# Editing a nanobody against a DksA C4-type domain-containing protein

A helical phenylalanine sits at the heart of the binding site on this DksA C4-type domain-containing protein from Chloroflexota. Hydrophobic residues and a pair of aspartates share its helix, and a strand bearing an arginine runs nearby.

Target sequence: MGRWLSAEQVRAVAAVMRLFVEDDLANGVSPTRGLWCDACERVRPAPGFIRYEQRQVCNACATEYEIQRARGLVRSIKEYLTAIRARRNAERP

Starting nanobody (VHH): QVQLQESGGGSVQPGGSLTLSCAASGYTFRIHAMGWFRQAPGKENEGVAAITSKGGRTTYADSVKGRFTISRDNAKDTVYLRMNSLKPEDTAIYYCASRVRRSSEDVYDMYWGQGTQVTVSS

Co-folded model of the target and the binder:
Amino acid sequence: MGRWLSAEQVRAVAAVMRLFVEDDLANGVSPTRGLWCDACERVRPAPGFIRYEQRQVCNACATEYEIQRARGLVRSIKEYLTAIRARRNAERP
Amino acid sequence: QVQLQESGGGSVQPGGSLTLSCAASGYTFRIHAMGWFRQAPGKENEGVAAITSKGGRTTYADSVKGRFTISRDNAKDTVYLRMNSLKPEDTAIYYCASRVRRSSEDVYDMYWGQGTQVTVSS
């Protein structure tokens, strides 16, 4: 079982990840540019994308990954992607 | 090769001050945002502060707001965390982090420093 963070600690991680989106926009990364997200398995807006090892994930998924990693629920992007795929399979027939 | 190296950690009594530095090399520092994270003993990593590439916008965890200041010197490729009014709960290993884009790619890689210890105890 993973450790839990306070609501404040979760917000602090998310705030850093959101600042990355803002900086991407300021540096000319187009919000209409689409990139493939290995977690969502679909095209997502480019600002805030992060590549971990050989996997790239959108800002929303990168934020979730960093929160789960901070909680000790996953130790790597590979573990995160495995968990997301399992969750998606359980949610669909 | 991208490298981030933290320094300035140490032991201090409650109410004290420290300034951490993170020296960056191997990439164009001035066009990349920087952040500080920390991990307390027995606890998980948490965000502390972040600053945009040009320094125009910052963010802070509520627990450090008003006490910590993030800044950057793009001429020295260095980001700083000035910590005032330190409390025992600020005890942690502090890491700097950056997302860095290689010129041929649309996606940023996340890089972390090795960490510097800050200890606040009476």
């Amino acid at each position: 079982m993973g450790r839990w963070l306070s609501a404040e600690q979760v917000r602090a991680v998310a705030a850093v990840m959101r600042l990355f989106v803002e900086d991407d926009l300021a540096n000319g990364v187009s919000p209409t540019r689409g990139l493939w997200c290995d977690a969502c398995e679909r095209v997502r807006p480019a600002p805030g994308f992060i590549r971990y090892e050989q996997r790239q994930v959108c800002n929303a998924c990168a934020t979730e990954y960093e929160i789960q990693r901070a909680r000790g629920l996953v130790r790597s992007i590979k573990e995160y992607l495995t968990a997301i795929r399992a969750r998606r399979n359980a949610e669909r027939p | 090769q991208v490298q981030l190296q933290e320094s300035g950690g140490g032991s201090v009594q409650p109410g004290g001050s420290l300034t951490l530095s993170c020296a960056a090399s191997g990439y164009t520092f001035r066009i990349h945002a920087m952040g500080w994270f920390r991990q307390a003993p027995g606890k998980e990593n948490e965000g502390v502060a972040a600053i945009t590439s040009k320094g125009g916008r910052t963010t802070y965890a509520d627990s450090v707001k008003g006490r910590f200041t993030i800044s950057r010197d793009n001429a020295k490729d260095t980001v700083y965390l000035r910590m005032n009014s330190l409390k025992p709960e600020d005890t942690a290993i502090y890491y700097c982090a950056s997302r860095v884009r290689r010129s041929s790619e649309d996606v940023y890689d996340m890089y972390w420093g090795q960490g510097t210890q800050v200890t606040v105890s009476s």

That phenylalanine is target F20. Numbering is sequential along each chain, not by antibody convention. Every structure and binding outcome here comes from computation rather than experiment. Each variant is built on and compared with the working design, the best so far, and all edits are to the binder.

## T52→D/T58→S/R99→Q/R102→H

In CDR2, T52 rests against target L19 and D23, and T58 grazes L19. In CDR3, R99 contacts target F20, F49 and I50 and forms a salt bridge with D24, while R102 lies near the like-charged target R51.

These edits likely disfavor complex formation. Q99 trades the salt bridge for a hydrogen bond and loses target F49 and I50, and D52 puts negative charge beside target D23. Either could outweigh the relief of repulsion at position 102.

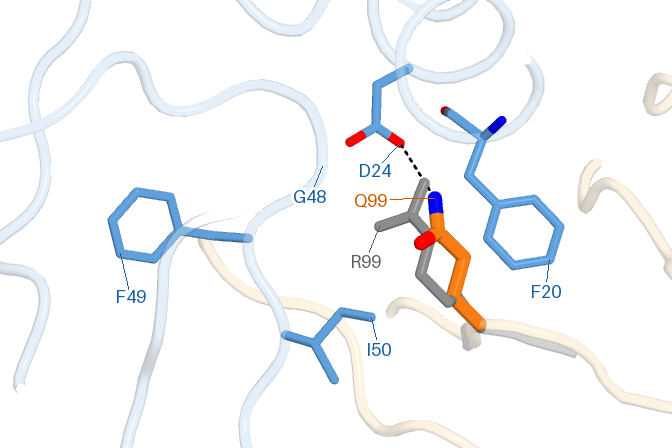
R99→Q beside target F20, D24 and I50, with the old side chain gray, the new one orange and target residues blue. Here and below, any dashes link polar atoms that lie close in one sampled model; a bond that most other predictions lack is treated as absent in the text.

## D106→P/Y108→P

In CDR3, D106 pairs with target R33 and touches L35. Y108 hydrogen-bonds to target D24 and, backbone to backbone, to R51.

The predicted affinity conferred by these edits exceeds that of the working design, and both are carried forward. The side-chain contacts largely vanish, but the backbone bond survives. Binder R101 gains a salt bridge with target D24, and binder R102 no longer crowds the charge of target R51. The prolines may stiffen the loop in a useful shape.

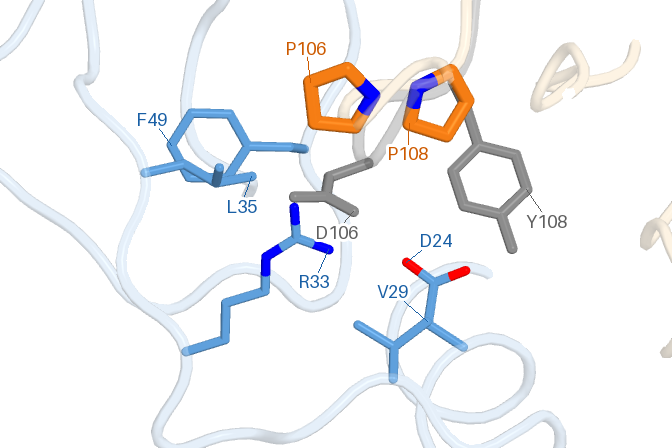
Y108→P and D106→P with target D24, R33 and L35.

## A33→H/T52→R

A33 in CDR1 nestles against target F20 and D23, its backbone bonding to D23. T52 touches target L19.

If we introduce this pair, we expect much looser binding. H33 adds contact with target L19 but loses the backbone bond, and R52 shifts to target E22 and D23. Binder I31 also loses its bond to target N27. The larger side chains probably push CDR1 off the helix.

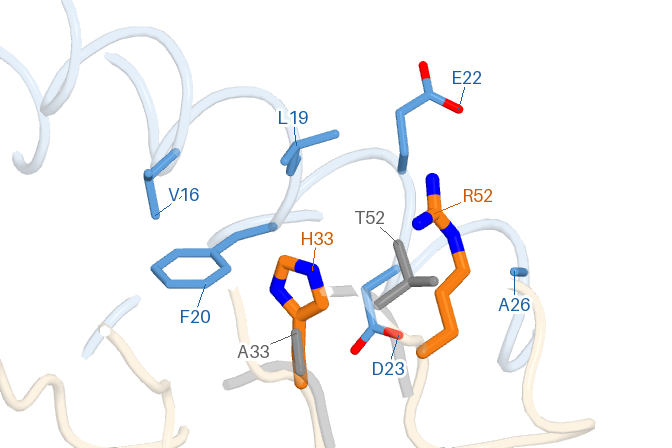
A33→H and T52→R with target L19, F20, E22 and D23.

## I51→Y

I51 in CDR2 only brushes target L19.

Introduced into the working design, I51→Y produces a predicted loss in binding. The tyrosine makes no lasting target contact, and the backbone bonds from binder I31 and A33 to target N27 and D23 disappear. The effect looks indirect, perhaps through repacking that shifts CDR1.

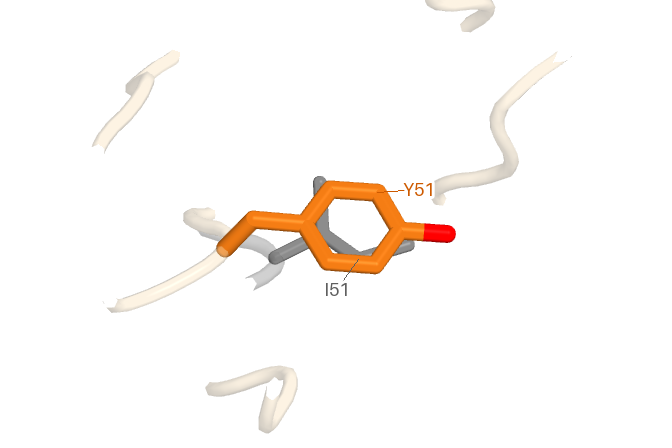
I51→Y, with the old binder laid onto the new pose and no target residue near enough to draw.

## A33→R/T52→V/R57→W/R99→F

A33 meets target F20 and D23, T52 meets target L19, and R57 in CDR2 pairs with target E22. R99 spans target F20, D24 and G48 through I50.

This variant's predicted affinity sinks far below that of the working design. No reliable binding arrangement emerges, so there are no new contacts to interpret. Crowding at position 33 is plausible, but is not isolated here.

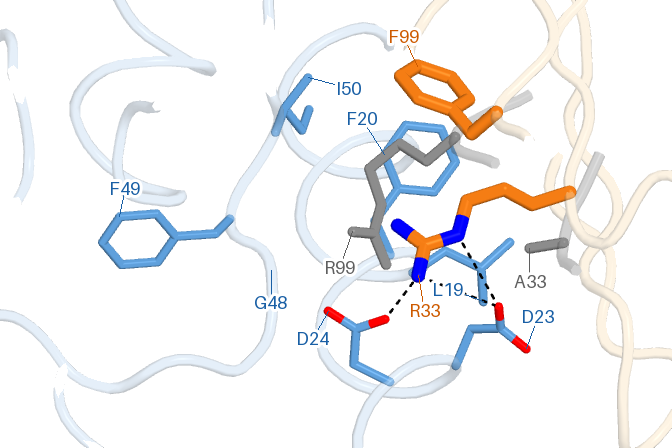
R99→F and A33→R with target F20, D23, D24 and I50.

## S53→N/R99→Y/V107→S/M110→A

S53 in CDR2 hydrogen-bonds to target D23 and N27, and R99 pairs with target D24. In CDR3, V107 lies along target F49, I50, R51 and Q56, and M110 covers target F20, I50 and Y52.

Here the four edits are examined together, and modelled binding is greatly diminished. The nanobody cannot be placed with confidence. Shrinking V107 and M110 may remove important hydrophobic contact, though no single edit can be blamed.

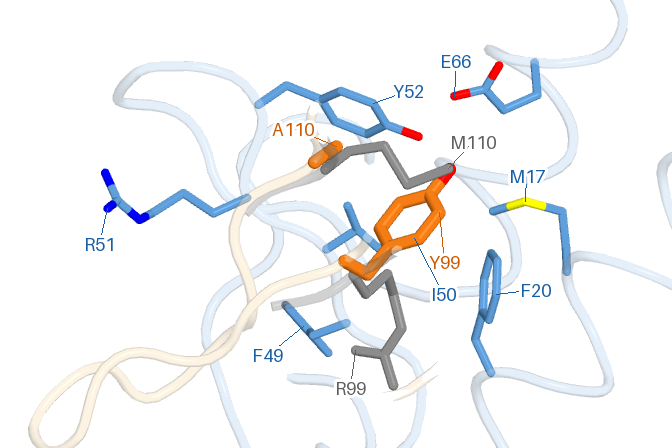
R99→Y and M110→A with target F20, I50 and Y52.

## R99→Y/P108→A

R99 lies against target F20, G48 and I50 while pairing with D24. P108 bonds to the backbone of target R51.

These edits likely leave complex formation about unchanged, and the working design stays. Y99 keeps similar packing and hydrogen-bonds to target D24 and the G48 and F49 backbone. A108 adds a backbone bond to target F49. The new bonds may be offset by losing the salt bridge or proline's rigidity.

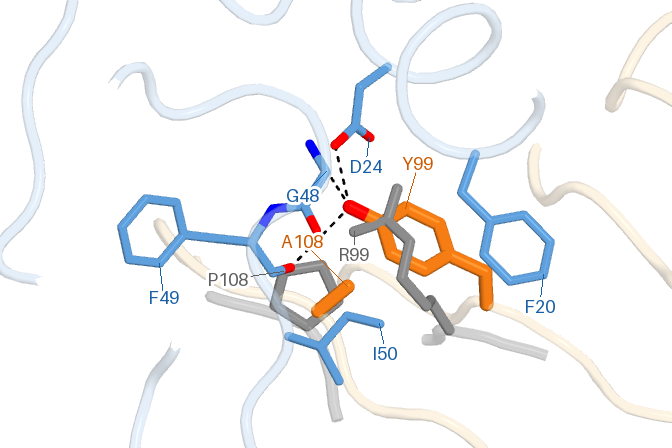
R99→Y and P108→A with target F20, D24 and F49.

## A33→Q/R99→N/R101→K/D109→W

A33 sits against target F20 and D23. In CDR3, R99 and R101 both pair with target D24, and D109 with target R51.

The predicted affinity of this set trails far behind that of the working design. Its position on the target is too uncertain for contacts to explain why. Added bulk at 33 and shorter reach at 99 are possible causes.

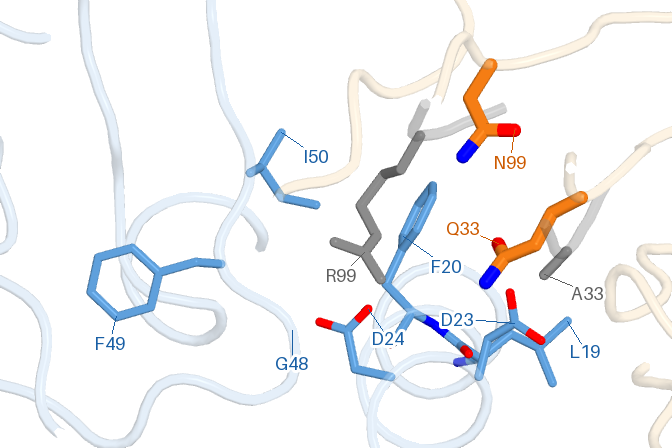
A33→Q and R99→N with target F20, D23 and D24.

## A50→G/R57→I/D109→S/M110→L

A50 in CDR2 touches target V16 and L19. R57 and D109 form salt bridges with target E22 and R51 respectively, and M110 covers target F20, I50 and Y52.

If we introduce these edits, we expect tighter binding, and all four are carried forward. S109 hydrogen-bonds to the backbone of target R51, L110 stays on target F20, and G50 and I57 only skim the helix. Both salt bridges go, as does that of binder R101 in this model. The contacts do not readily explain the gain, although a smaller residue at 50 may let the helix settle better.

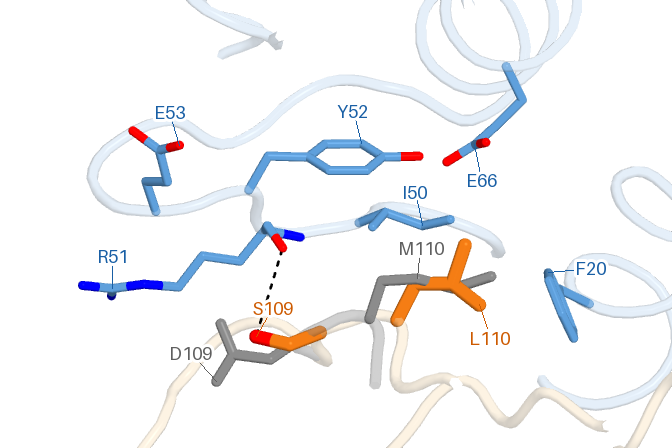
M110→L and D109→S with target F20, I50 and R51.

## R99→Y

R99 contacts target F20, G48 and I50, pairs with D24 and bonds to the F49 backbone.

Introduced alone into the working design, R99→Y produces a predicted gain in binding and is kept. Tyrosine retains those partners, now lying against target D24 and hydrogen-bonding to it. In the framework, G47 gains a backbone bond to target A12, and E44 exchanges several packing contacts for a salt bridge with target R71. A ring tipped with a hydroxyl seems to suit this partly hydrophobic, partly polar spot. The earlier tie may reflect the accompanying P108→A or the different background.

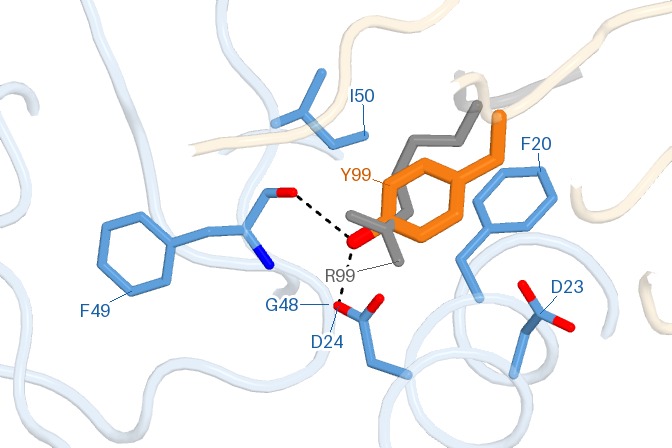
R99→Y with target F20, D24, G48, F49 and I50.

## R101→K/P106→Q

In the updated working design, R101 again pairs with target D24, while P106 grazes target R33.

This variant's predicted affinity sinks below that of the working design. Neither new residue holds a target contact, and framework links to target A12, E66 and R71 are lost. Lysine may not reproduce arginine's reach, or removing proline may loosen the loop.

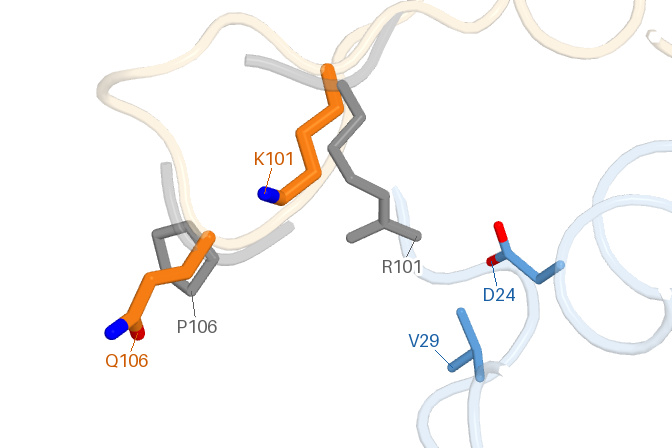
R101→K and P106→Q with target D24 and V29.

## A33→Y

A33 is tucked against target F20 and D23.

Here A33→Y is examined alone, and computed binding is sharply diminished. Tyrosine keeps both neighbors and adds target L19, yet the bond from binder G47 to target A12 breaks. The ring probably acts as a wedge, consistent with the poor predictions for every variant that enlarges this position.

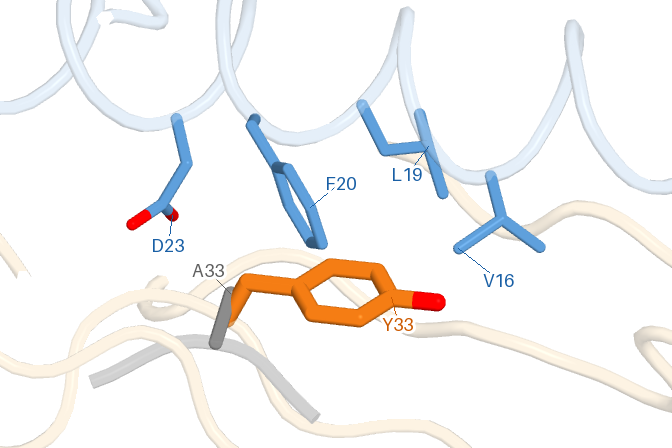
A33→Y with target V16, L19, F20 and D23.

## G50→I/T58→W/Y99→F/P108→N

G50 skims target V16 and L19, and T58 skims L19. Y99 hydrogen-bonds to target D24 and F49, and P108 to the backbone of target R51.

This combination likely disfavors complex formation strongly. F99 keeps much of the packing but lacks the hydroxyl's bonds. Binder I50 presses into target V16, L19 and F20, while W58 stays peripheral. Lost polar anchoring or crowding at the helix may outweigh the new bonds from N108 to target D24 and F49.

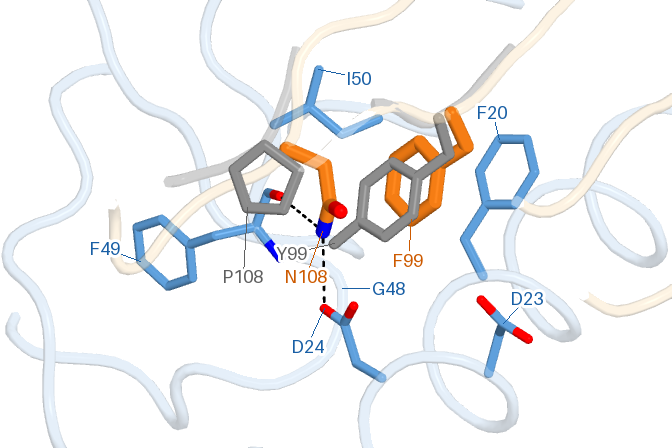
Y99→F and P108→N with target F20, D24 and F49.

## Y99→W/R101→Y

Y99 and R101 both engage target D24, and Y99 also bonds to the backbone of target F49.

The affinity expected from this pair trails the working design's by a wide margin. W99 lies against target V16, M17, F20 and I50 without either hydrogen bond, and binder L110 loses target F20. Y101 replaces the salt bridge with a hydrogen bond. Tryptophan may be too large to sit as tyrosine does.

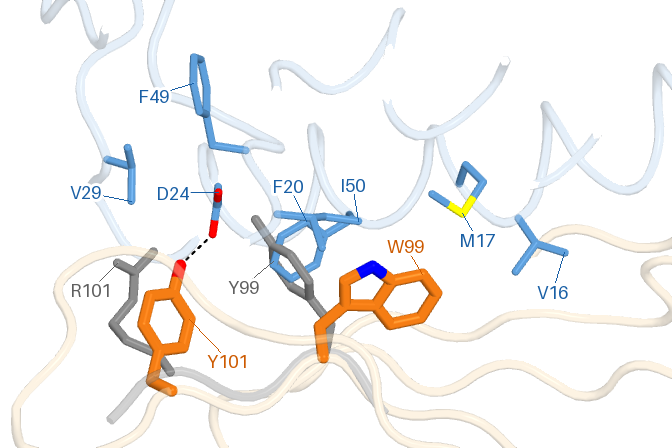
Y99→W and R101→Y with target V16, M17, F20 and D24.

## T52→S/S53→G/Y99→R/V107→I

T52 touches target L19 and D23, and S53 bonds to target D23 and N27. Y99 bridges target F20, D24 and I50, and V107 lies along the target strand.

If we introduce these edits, we expect looser binding. S52 makes only faint contact, and G53 keeps just its backbone bond to target D23. R99 restores its salt bridge, and I107 keeps valine's partners. Reversing the favorable tyrosine edit probably contributes, as may the thinner CDR2 contact.

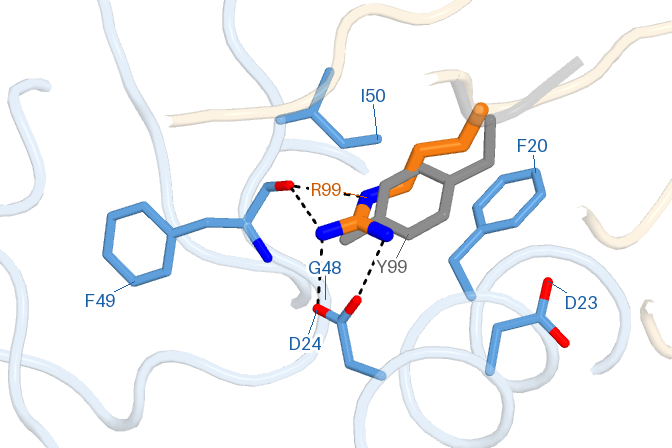
Y99→R with target F20, D23, D24 and I50.

## G50→A/Y99→R/P108→Y/S109→D

G50 lies lightly on target V16 and L19, Y99 bonds to target D24 and F49, and P108 and S109 bond to target R51.

Introduced into the working design, these returns to starting residues produce a large predicted loss in binding. A50 regains its helix contacts, Y108 bonds to target D24, and R99 and D109 recover their salt bridges. However, framework contacts with target A12, A70 and R71 are lost, suggesting that overall seating matters more than the added charge pairs.

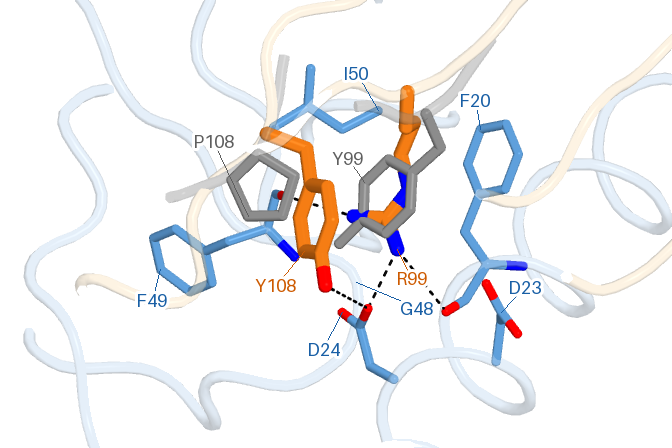
Y99→R and P108→Y with target F20, D24 and F49.

## Y99→R/S104→G/P108→Y/S109→D

Y99 engages target F20, D24 and F49, while P108 and S109 hold target R51. S104 in CDR3 has no persistent partner.

This variant's affinity is expected to fall far below the working design's. R99 and D109 again form salt bridges, Y108 keeps only the backbone bond, and G104 stays unengaged. The same framework contacts disappear with G50 still in place, pointing to the three shared reversions as the probable cause.

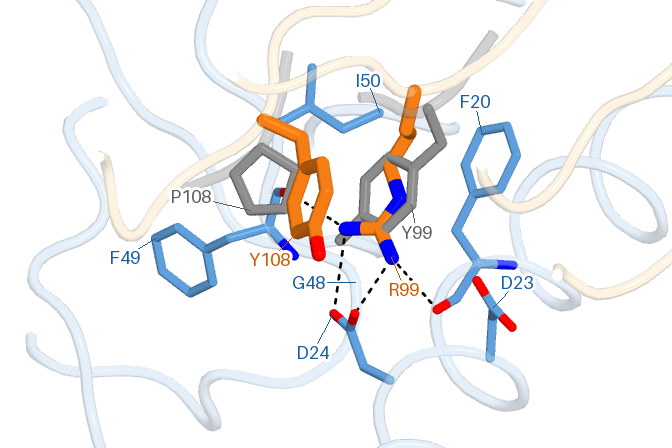
Y99→R and P108→Y with target D24, G48 and I50.

## The final design and what the target wants

The best design carries A50→G/R57→I/R99→Y/D106→P/Y108→P/D109→S/M110→L. It is predicted to bind far better than the start, with a confidently modelled interface.

Final sequence: QVQLQESGGGSVQPGGSLTLSCAASGYTFRIHAMGWFRQAPGKENEGVAGITSKGGITTYADSVKGRFTISRDNAKDTVYLRMNSLKPEDTAIYYCASYVRRSSEPVPSLYWGQGTQVTVSS

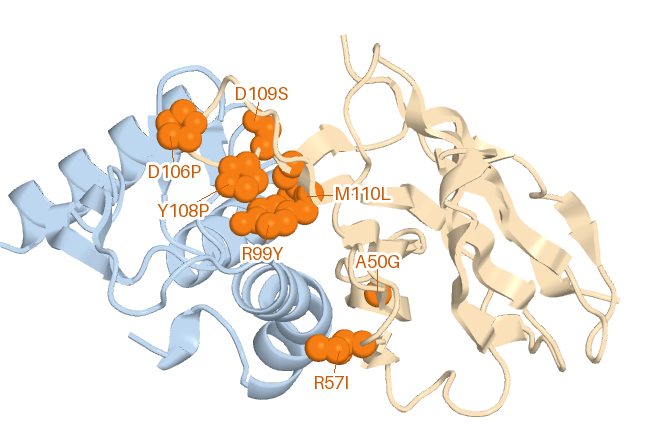
The whole final complex, with the target pale blue, the binder pale orange and side chains that differ from the start as orange spheres.

The predictions favor a binder that surrounds target F20 while satisfying the neighboring aspartates. Single edits give the clearest lessons: tyrosine at binder 99 offers both ring packing and hydrogen bonds, position 33 should stay small, and isoleucine fares better than tyrosine at 51.

Combined edits give more tentative guidance. Along the target helix, they favor glycine at binder 50, T52 and S53 against target D23, and R101 opposite target D24. Along the strand, they favor hydrophobic binder residues at 107 and 110, prolines at 106 and 108, and S109 bonding to target R51.

The predictions argue against bulk at binder 33 and probably 50, charge at 52, and rings lacking a hydroxyl at 99. Extra salt bridges are no guarantee of better modelled binding, particularly when the framework loses its links to target A12 and R71.